A helical surface that mixes small nonpolar side chains with amides and charges of both signs poses a double problem: a binder must cover the nonpolar atoms without leaving buried polar groups short of partners. The helicase BlpT from Streptococcus presented such a surface to a nanobody of 121 residues. Every structure and outcome described here was computed, and none was checked by experiment.

Target sequence: MNTVLFQARANRLIEDVLKAFQLDKRGTMDELRLEKHLQEILQVLNESTDINRLTIRLEKFYQNASFLIGLGDVQLSEATKRAWRAYDQFHYDQVKPKLLLHGNTRLG

Starting nanobody sequence: QVQLQESGGGLVQAGGSLRLSCTTSGFTFGPFAISWFRQAPGEEREFVGAIASRLAGTDYADSVKGRFTISRDNAKNTFYLQMNSLKTEDTAVYYCARFDILRSGVLLAVWGQGTQVTVSS

Folding the sequences together gives this model.
């Protein structure tokens, strides 16, 4: 998958999580932190950057968001859970392999 | 309904330059990407390069890196393929394709009709 489609797919998936979560959130501290992580990664995806930096930033985002969703005071609706599962699958299929193969070198 | 129209093809001598255009219209819910592909007679269709509608960044096949540049003009809903230092092996029908990114990251593709580029020696 080329870098343009990689970026665009990540952007759409994370936008869908943010939109769904913004309808659900109660405003707990952990929910505000999760929302901030979602907004920050979307800003990174809107900037011109190389694939290696994007991959590293997406991994950091994933670790932070997964921690809050799994262990934080965060409640997700079924719609937000579906959006998160779609991103989680993308992260497993497309982001993790790039971290394991060559670090900062783009292939394609 | 999404529509694409390529233009700018023609005959050019090796070493020359040509600029292709891809104008898109139609309804869009979210982000999309424009990709250029080419197909020579008897060959499979080959990726050339891509640009997103809203995000920065481009991608190119190794065979065209440094010679071809993709750009966009948002005011005209038009995407360009600038082809420099053309070689006879660049002779092909060039297609633009639009990939809309839907829910769950599903891609919906629409293809243009293609424009002929012929590079003579």
């Amino acid at each position: 998958m080329n870098t343009v489609l990689f970026q665009a797919r990540a952007n759409r998936l994370i936008e869908d999580v943010l939109k769904a979560f913004q309808l659900d959130k109660r405003g707990t501290m952990d929910e505000l932190r999760l929302e901030k992580h979602l907004q920050e990664i979307l800003q990174v995806l809107n900037e011109s950057t190389d694939i290696n930096r994007l991959t590293i930033r997406l991994e950091k985002f994933y670790q932070n968001a997964s921690f809050l969703i799994g262990l934080g005071d965060v409640q997700l609706s079924e719609a937000t859970k579906r959006a998160w599962r779609a991103y989680d699958q993308f992260h497993y299929d497309q982001v993790k392999p790039k971290l394991l193969l060559h670090g900062n070198t783009r292939l394609g | 309904q999404v529509q694409l129209q390529e233009s700018g093809g023609g005959l050019v001598q090796a070493g020359g330059s040509l600029r292709l255009s891809c104008t898109t219209s139609g309804f869009t819910f979210g982000p999309f990407a424009i990709s250029w592909f080419r197909q020579a007679p008897g060959e499979e269709r080959e990726f050339v390069g891509a640009i997103a509608s809203r995000l920065a960044g481009t991608d190119y096949a190794d065979s065209v890196k440094g010679r071809f540049t993709i750009s966009r003009d948002n005011a005209k809903n038009t995407f360009y393929l600038q082809m420099n230092s053309l070689k006879t092996e660049d002779t092909a029908v060039y297609y633009c394709a639009r990939f809309d990114i839907l829910r769950s990251g599903v891609l919906l593709a629409v293809w243009g009709q293609g424009t002929q580029v012929t590079v003579s020696s």

Residues were numbered sequentially along each chain, not by an antibody convention. Each mutant was compared with the parent sequence, meaning the best design up to that point, and all replacements were in the nanobody.

The first mutant carried L102→D + G105→V in CDR3, the third of the binding loops. The starting nanobody could not be placed reliably on the target, so neither old residue had an assignable partner. The mutant ranked lower and was set aside. Its placement was also uncertain, leaving no contacts to explain the effect of the added charge and bulk.

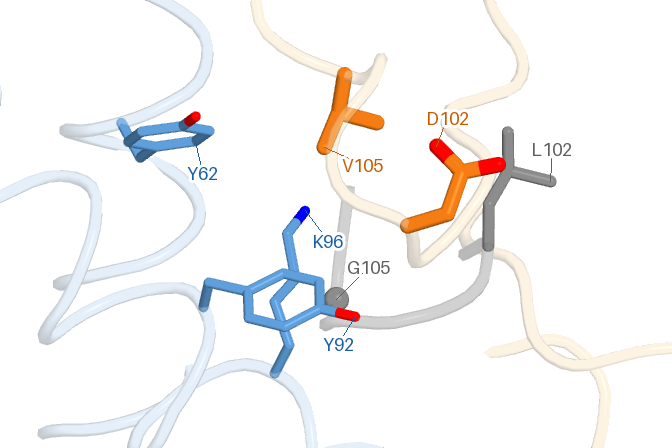
L102→D + G105→V near target Y62, Y92 and K96, with the old binder laid onto the new pose, old side chains in gray, new ones in orange and target residues in blue. In every panel, a dashed line is a polar contact in that particular model; the description keeps to bonds found in a majority of the models.

In CDR2, R54→K + D59→Y exchanged one positive side chain for another and an acid for an aromatic ring, again at positions without defined contacts. This mutant scored below the parent sequence. It did not settle into a dependable binding mode either, so the cause remained unknown.

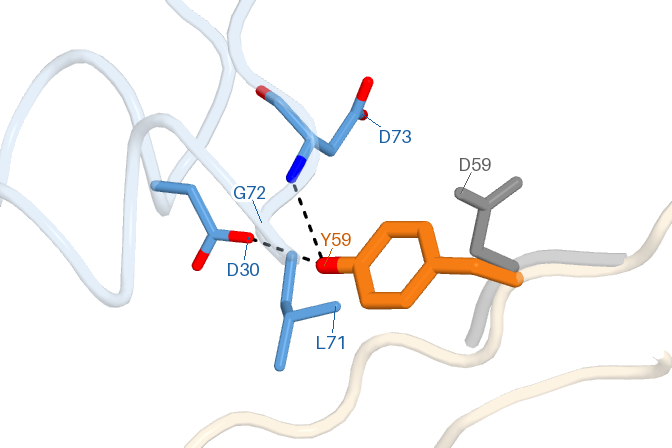
D59→Y near target D30, L71, G72 and D73, with the old binder laid onto the new pose.

The single replacement V106→K put a long, charged side chain in place of a CDR3 valine that had no identifiable partner. Predicted affinity increased, and the mutant became the parent sequence. The complex could now be modelled with confidence, although the lysine only grazed target R9. So slight a contact between like charges hardly explained the gain. Removing a β-branched nonpolar residue may instead have altered the preferred shape or exposure of the loop.

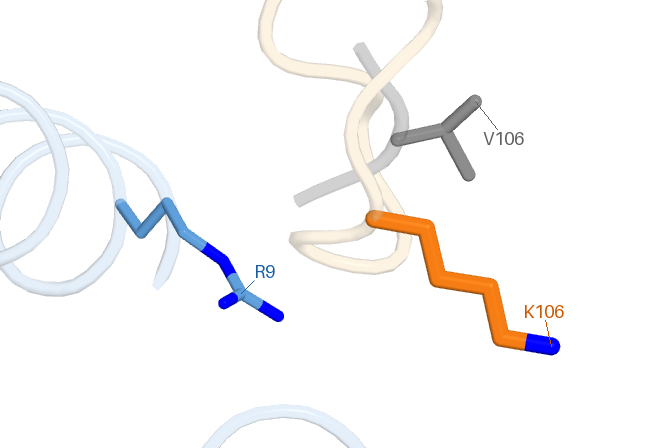
V106→K beside target R9.

A56→P introduced a ring at a CDR2 alanine that made no consistent contact with the target. The replacement was predicted to be severely damaging, and the nanobody no longer had a well-defined position. Proline restricts the backbone and removes an amide hydrogen, which the loop apparently could not accommodate in this sequence background.

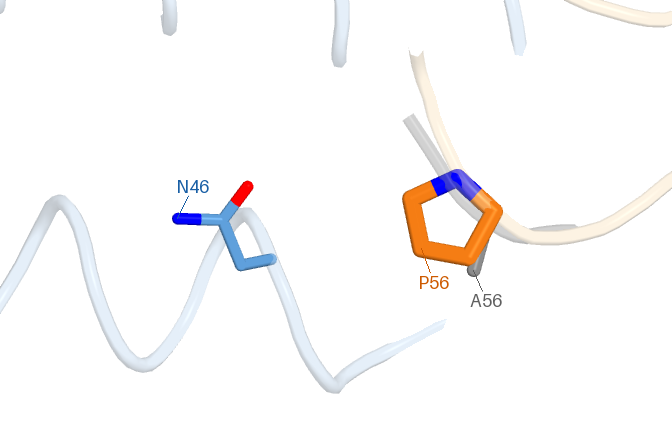
A56→P near target N46, with the mutant laid onto the pose of the parent sequence.

F99→L + K106→T changed two CDR3 residues: the phenylalanine rested against target L5, and the lysine lay just within reach of target R9. The mutant scored far below the parent sequence and gave no trustworthy complex. A smaller side chain at 99 could have loosened local packing, while threonine returned β-branching to 106, but the two effects could not be separated.

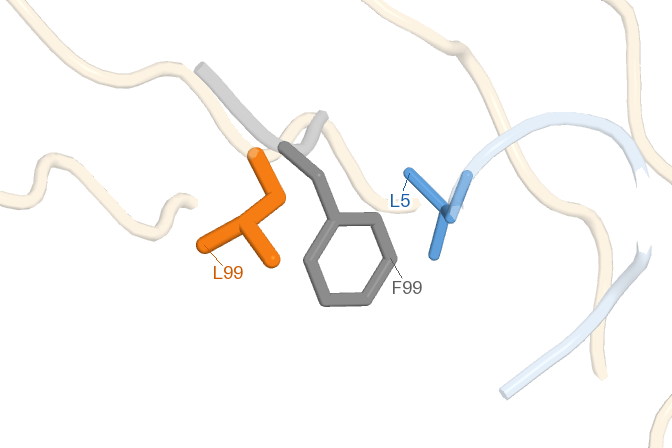
F99→L near target L5, with the mutant overlaid on the pose of the parent sequence.

A50→D + D59→A + I101→M spanned two loops. In CDR2, A50 lay against target V4, and D59 formed a hydrogen bond to the backbone of target T3. In CDR3, I101 packed against target A8, R9 and R12, with a hydrogen bond from its own backbone to that last arginine. Predicted affinity decreased sharply, and the binding mode became uncertain. A carboxylate beside a valine, a deleted hydrogen bond acceptor and a more flexible side chain at 101 were all plausible causes.

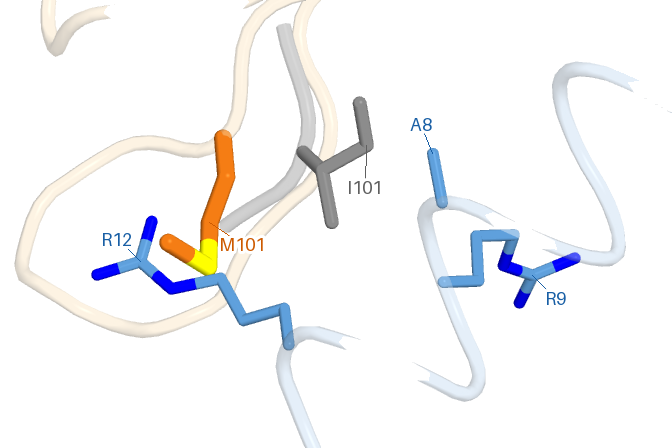
I101→M with target A8, R9 and R12, the mutant being superimposed on the pose of the parent sequence.

G105→T + K106→I + L107→I altered the stretch of CDR3 facing target R9. The glycine backbone was hydrogen bonded to that arginine, the lysine brushed it, and the leucine lay against both it and target L5. This mutant ranked much lower, with no reliable contacts to inspect. Three consecutive β-branched residues probably disfavored the backbone shape that had met the arginine.

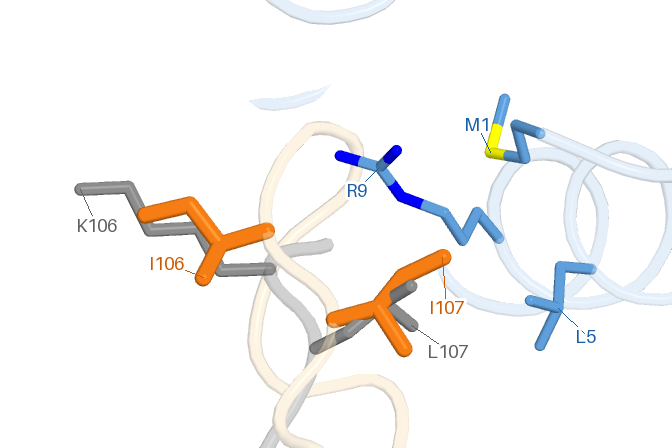
K106→I + L107→I near target M1, L5 and R9, with the mutant laid onto the pose of the parent sequence.

S104→K lengthened a CDR3 side chain that only skimmed target L13 and A86. It was predicted to be highly damaging, and the orientation of the nanobody became doubtful. The faint contacts of serine did not account for so large an effect. The loop may have needed a small residue here, or another positive charge may have been unwelcome near target R9 and R12.

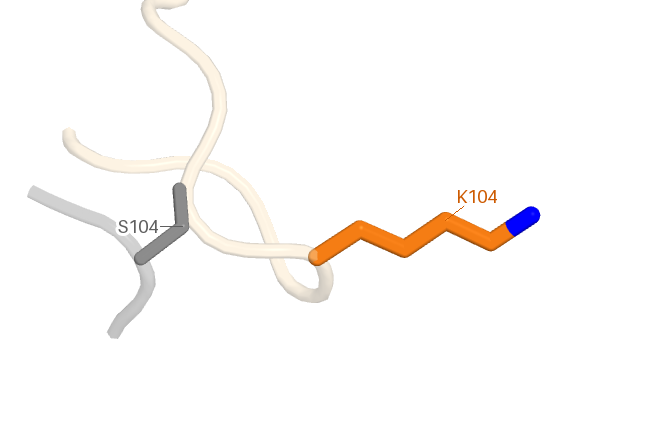
S104→K, with the mutant overlaid on the pose of the parent sequence and no target residue close enough to be drawn.

L107→T changed only the CDR3 leucine that covered target L5 and R9. The mutant scored far below the parent sequence and could not be positioned with any certainty. Leucine can pack against another leucine and against the methylene groups of arginine, and the shorter, polar threonine presumably lacked the reach and the nonpolar surface to do both.

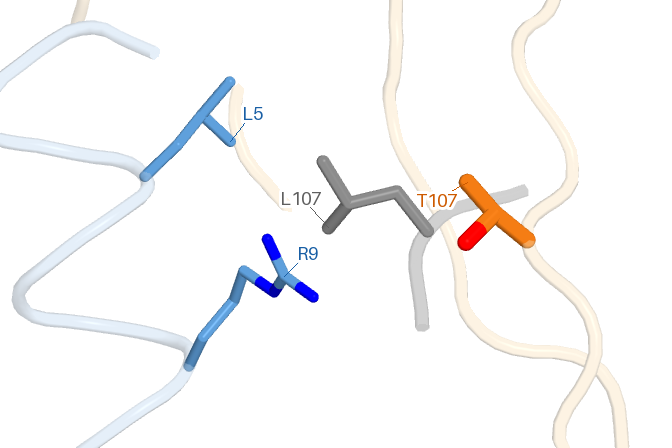
L107→T near target L5 and R9, with the mutant superimposed on the pose of the parent sequence.

R103→D reversed a charge in CDR3, where the arginine formed a salt bridge with target D16 but also lay close to the positive target R12. Predicted affinity decreased. No dependable arrangement emerged to show the aspartate pairing with target R12, and repulsion from target D16 may have outweighed any such attraction. Either sign of charge at this position faced a like charge nearby.

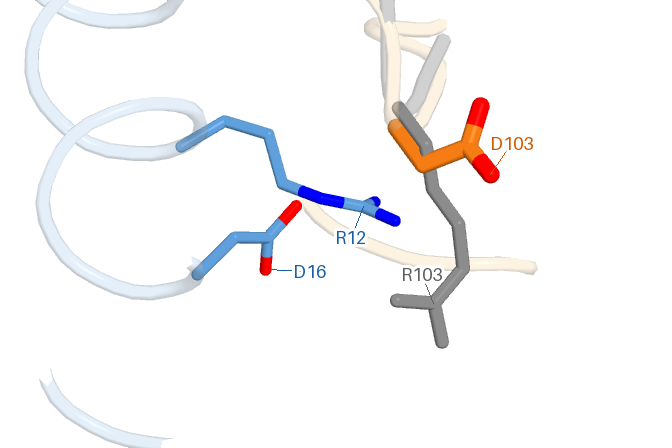
R103→D with target R12 and D16.

R103→P + S104→G removed that same arginine, together with the serine that skimmed target L13 and A86. The pair was predicted to be tolerated, ranking about level with the parent sequence, and was not carried forward. The proline packed against target R12, while the glycine lightly touched target L13, D16 and A86. New packing and relief of repulsion may have roughly repaid the loss of the salt bridge.

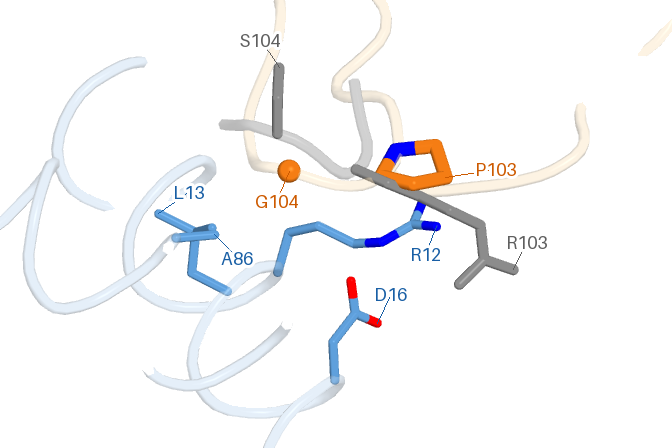
R103→P + S104→G with target R12, L13, D16 and A86.

I101→V + L102→I made two conservative replacements in CDR3. Nanobody I101 sat against target A8, R9 and R12, whereas its neighbor L102 made only glancing contact with the last of these. The mutant ranked lower. Both new residues kept the same partners, and the backbone hydrogen bond to target R12 survived, but L55 in CDR2 lost its packing against target A8. Small changes of shape thus seemed to have loosened the fit where the two loops met the same helix.

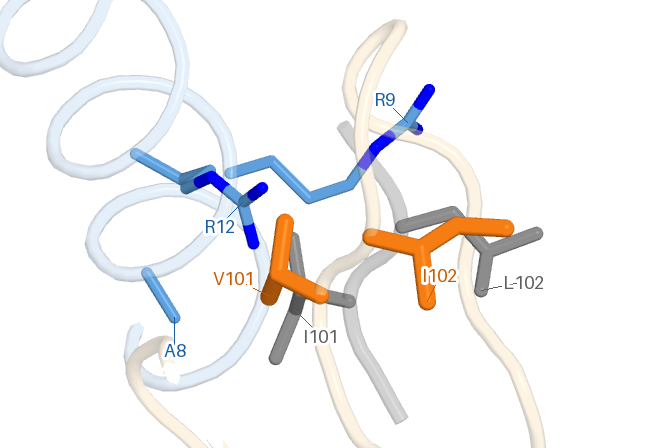
I101→V + L102→I with target A8, R9 and R12.

P31→V + S104→G replaced a CDR1 proline that rested on target R12, along with the CDR3 serine near target L13 and A86. The combination was predicted to be advantageous, and both replacements joined V106→K in the parent sequence. The valine packed against target A8, and the glycine grazed target L13, D16 and A86. CDR2 also adjusted: its A56 gained a backbone-to-backbone hydrogen bond with target N46 and packing against target E47, while its L55 lost contact with target N11. Valine suited the small nonpolar alanine, and greater backbone freedom may have let the loops settle, although neither replacement was tested alone.

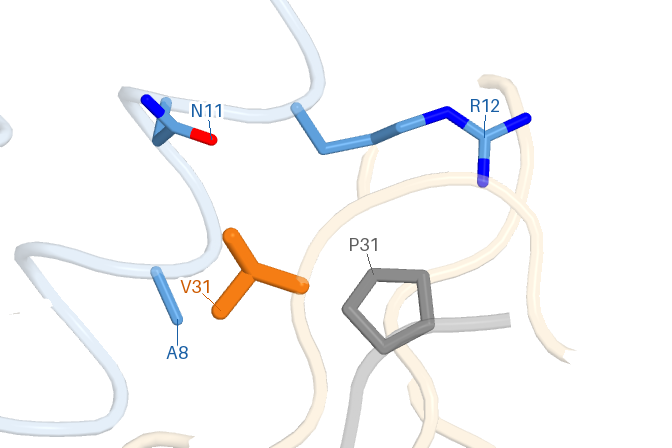
P31→V with target A8, N11 and R12.

F99→T removed the aromatic ring that CDR3 laid against target L5. Predicted affinity decreased steeply, and the complex lost its defined geometry. Both mutants with a smaller residue at 99 had now fared badly, and this one isolated the position. The ring probably supplied bulk needed to cover the target leucine, to support the loop, or both.

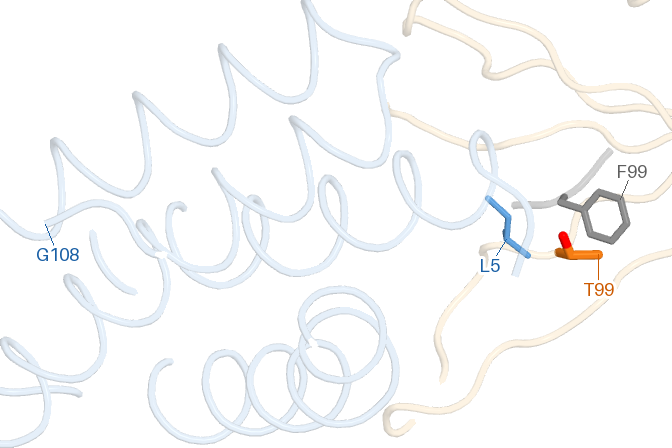
F99→T with target L5 and G108.

A50→S + A56→G + D59→E made three modest changes in CDR2. Nanobody A50 touched target V4, and nanobody A56 held its contacts with target N46 and E47. The aspartate packed against target T3 and R106, forming hydrogen bonds with the former and a salt bridge with the latter. The mutant ranked far below the parent sequence, and its contacts could not be assigned. A hydroxyl beside a nonpolar group, a looser backbone or an acid one methylene too long could each have spoiled a close fit.

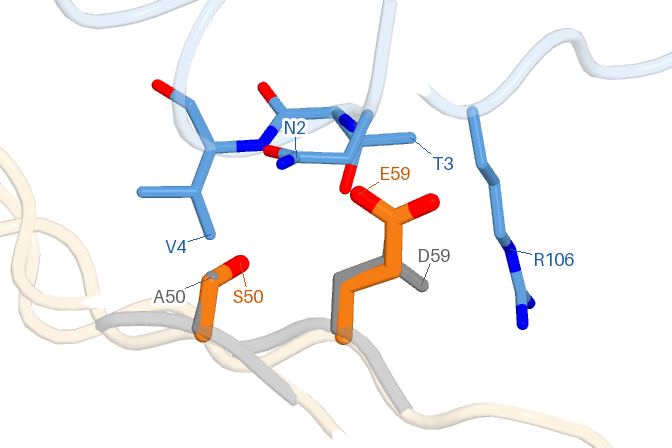
A50→S + D59→E near target N2, T3, V4 and R106, with the mutant laid onto the pose of the parent sequence.

A56→P was then made in the updated parent sequence, where the alanine had a backbone hydrogen bond to target N46 and lay against target E47. It scored about the same as the parent sequence and was not retained. The proline packed against target N46, E47, S48 and T49 without that hydrogen bond. Nanobody L55 regained target N11, and nanobody D59 picked up target N2. The contrast with the severe penalty seen earlier suggested that P31→V + S104→G had repositioned CDR2 enough for the ring to fit.

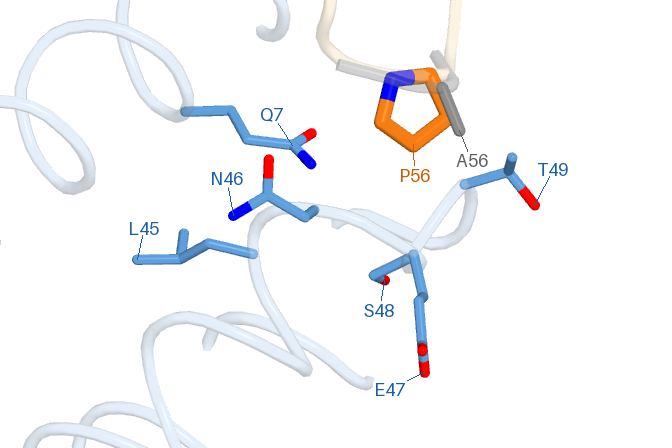
A56→P with target Q7, L45, N46, E47, S48 and T49.

A33→V + A56→P + R103→P involved all three loops. The CDR1 alanine scarcely reached target V4 and L5, the CDR2 alanine engaged target N46 and E47, and the CDR3 arginine by now only brushed target R12 and D16. This mutant scored above the parent sequence and replaced it. Nanobody V33 packed against target V4 and L5, nanobody P56 against target N46, E47 and T49, and nanobody P103 against target R12. Nanobody L55 again met target N11, while nanobody F99 no longer packed on target L5. Fuller coverage of the nonpolar patch by valine was a reasonable explanation, since each proline had appeared in a neutral mutant, but cooperation among the three could not be excluded.

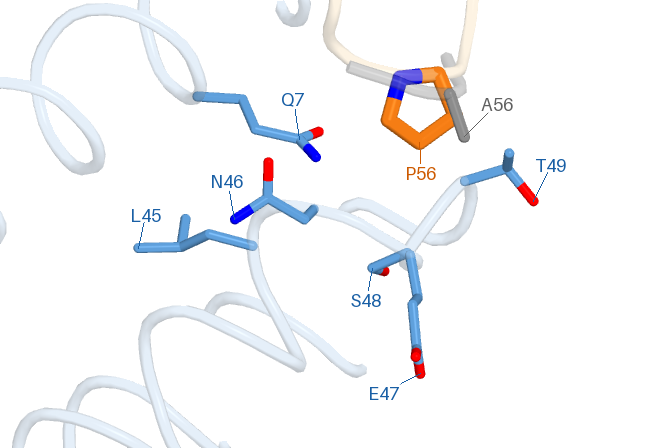
A56→P in the triple mutant, with target Q7, L45, N46, E47, S48 and T49.

I51→F + A52→V + L102→Y enlarged three side chains with marginal contacts: the two in CDR2 grazed target V4, and the one in CDR3 grazed target R12. The set was predicted to be strongly damaging and yielded no credible placement. Light contact did not necessarily mean spare room, and the added bulk may have crowded the interface or distorted the nanobody itself.

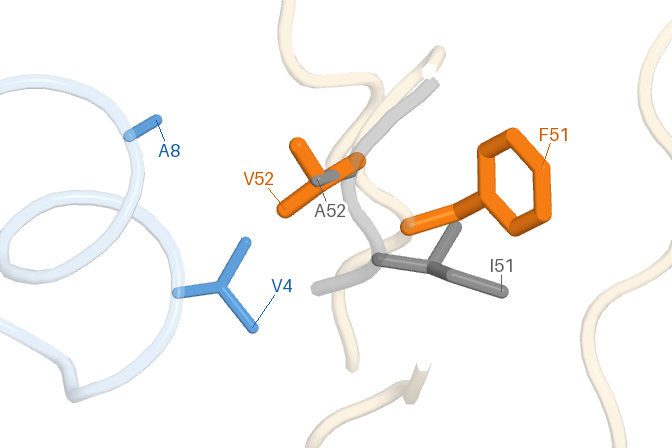
I51→F + A52→V near target V4 and A8, with the mutant overlaid on the pose of the parent sequence.

R54→K + T58→D + G105→A affected several polar contacts. In CDR2, R54 formed hydrogen bonds with target N11 and N46 and a salt bridge with target E15, while T58 lightly touched target T3 and V4. The backbone of G105 in CDR3 was hydrogen bonded to target R9. The mutant ranked much lower, and its binding geometry was unresolved. Lysine kept the charge but probably could not bridge several partners as the guanidinium group had. The new acid at 58 or the loss of glycine flexibility could equally have contributed.

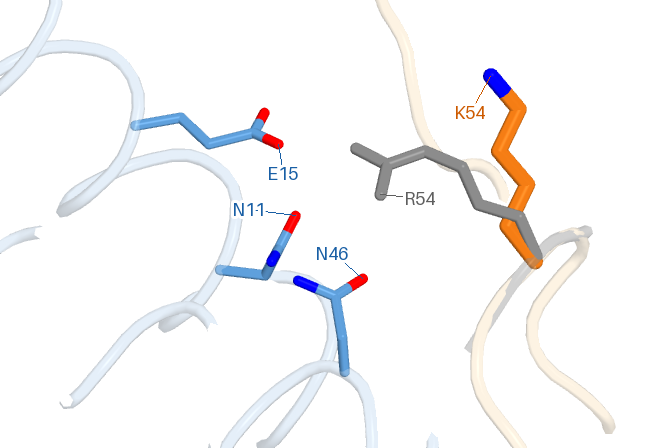
R54→K near target N11, E15 and N46, with the mutant superimposed on the pose of the parent sequence.

The best design overall therefore carried P31→V + A33→V + A56→P + R103→P + S104→G + V106→K. It ranked far higher than the starting nanobody, and its interface was predicted with confidence.

Final nanobody sequence: QVQLQESGGGLVQAGGSLRLSCTTSGFTFGVFVISWFRQAPGEEREFVGAIASRLPGTDYADSVKGRFTISRDNAKNTFYLQMNSLKTEDTAVYYCARFDILPGGKLLAVWGQGTQVTVSS

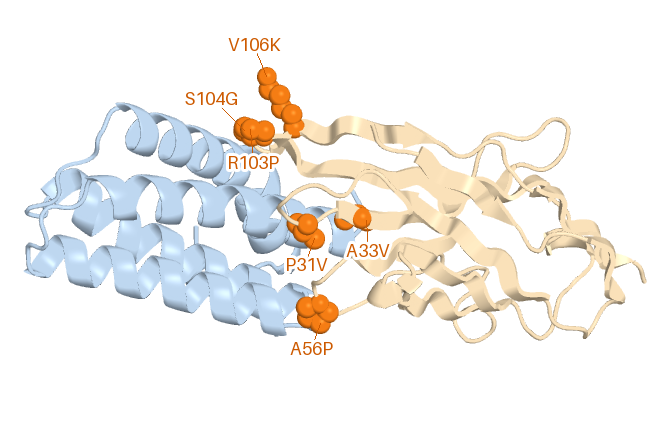
The whole final complex, with the target in pale blue, the binder in pale orange and the side chains that differ from the start as orange spheres.

The predictions favored a binder that covered target V4, L5 and A8 with closely fitting aliphatic side chains, supplied by nanobody V31, V33, A50, L55, I101 and L107. Target R9 and R12 were met without a countercharge, through packing by nanobody I101, P103 and L107 and backbone hydrogen bonds from nanobody I101 and G105. Around this center, nanobody R54 linked target N11, E15 and N46, nanobody D59 bonded to target T3, and framework F47 rested on target N2. Proline at nanobody position 56 fitted against target N46, E47 and T49, but only after changes in the other loops.

The predictions also favored nanobody residues with little direct contact in the final complex: phenylalanine at 99, a small residue at 104 and lysine at 106. They argued against threonine at 99 or 107, an acid at 103 and lysine at 104. With less certainty, because the replacements came in groups, they also disfavored reshaping I101, adding polarity at 50 or bulk at 51, 52 and 102, and replacing R54, D59 or G105 even with their nearest chemical relatives.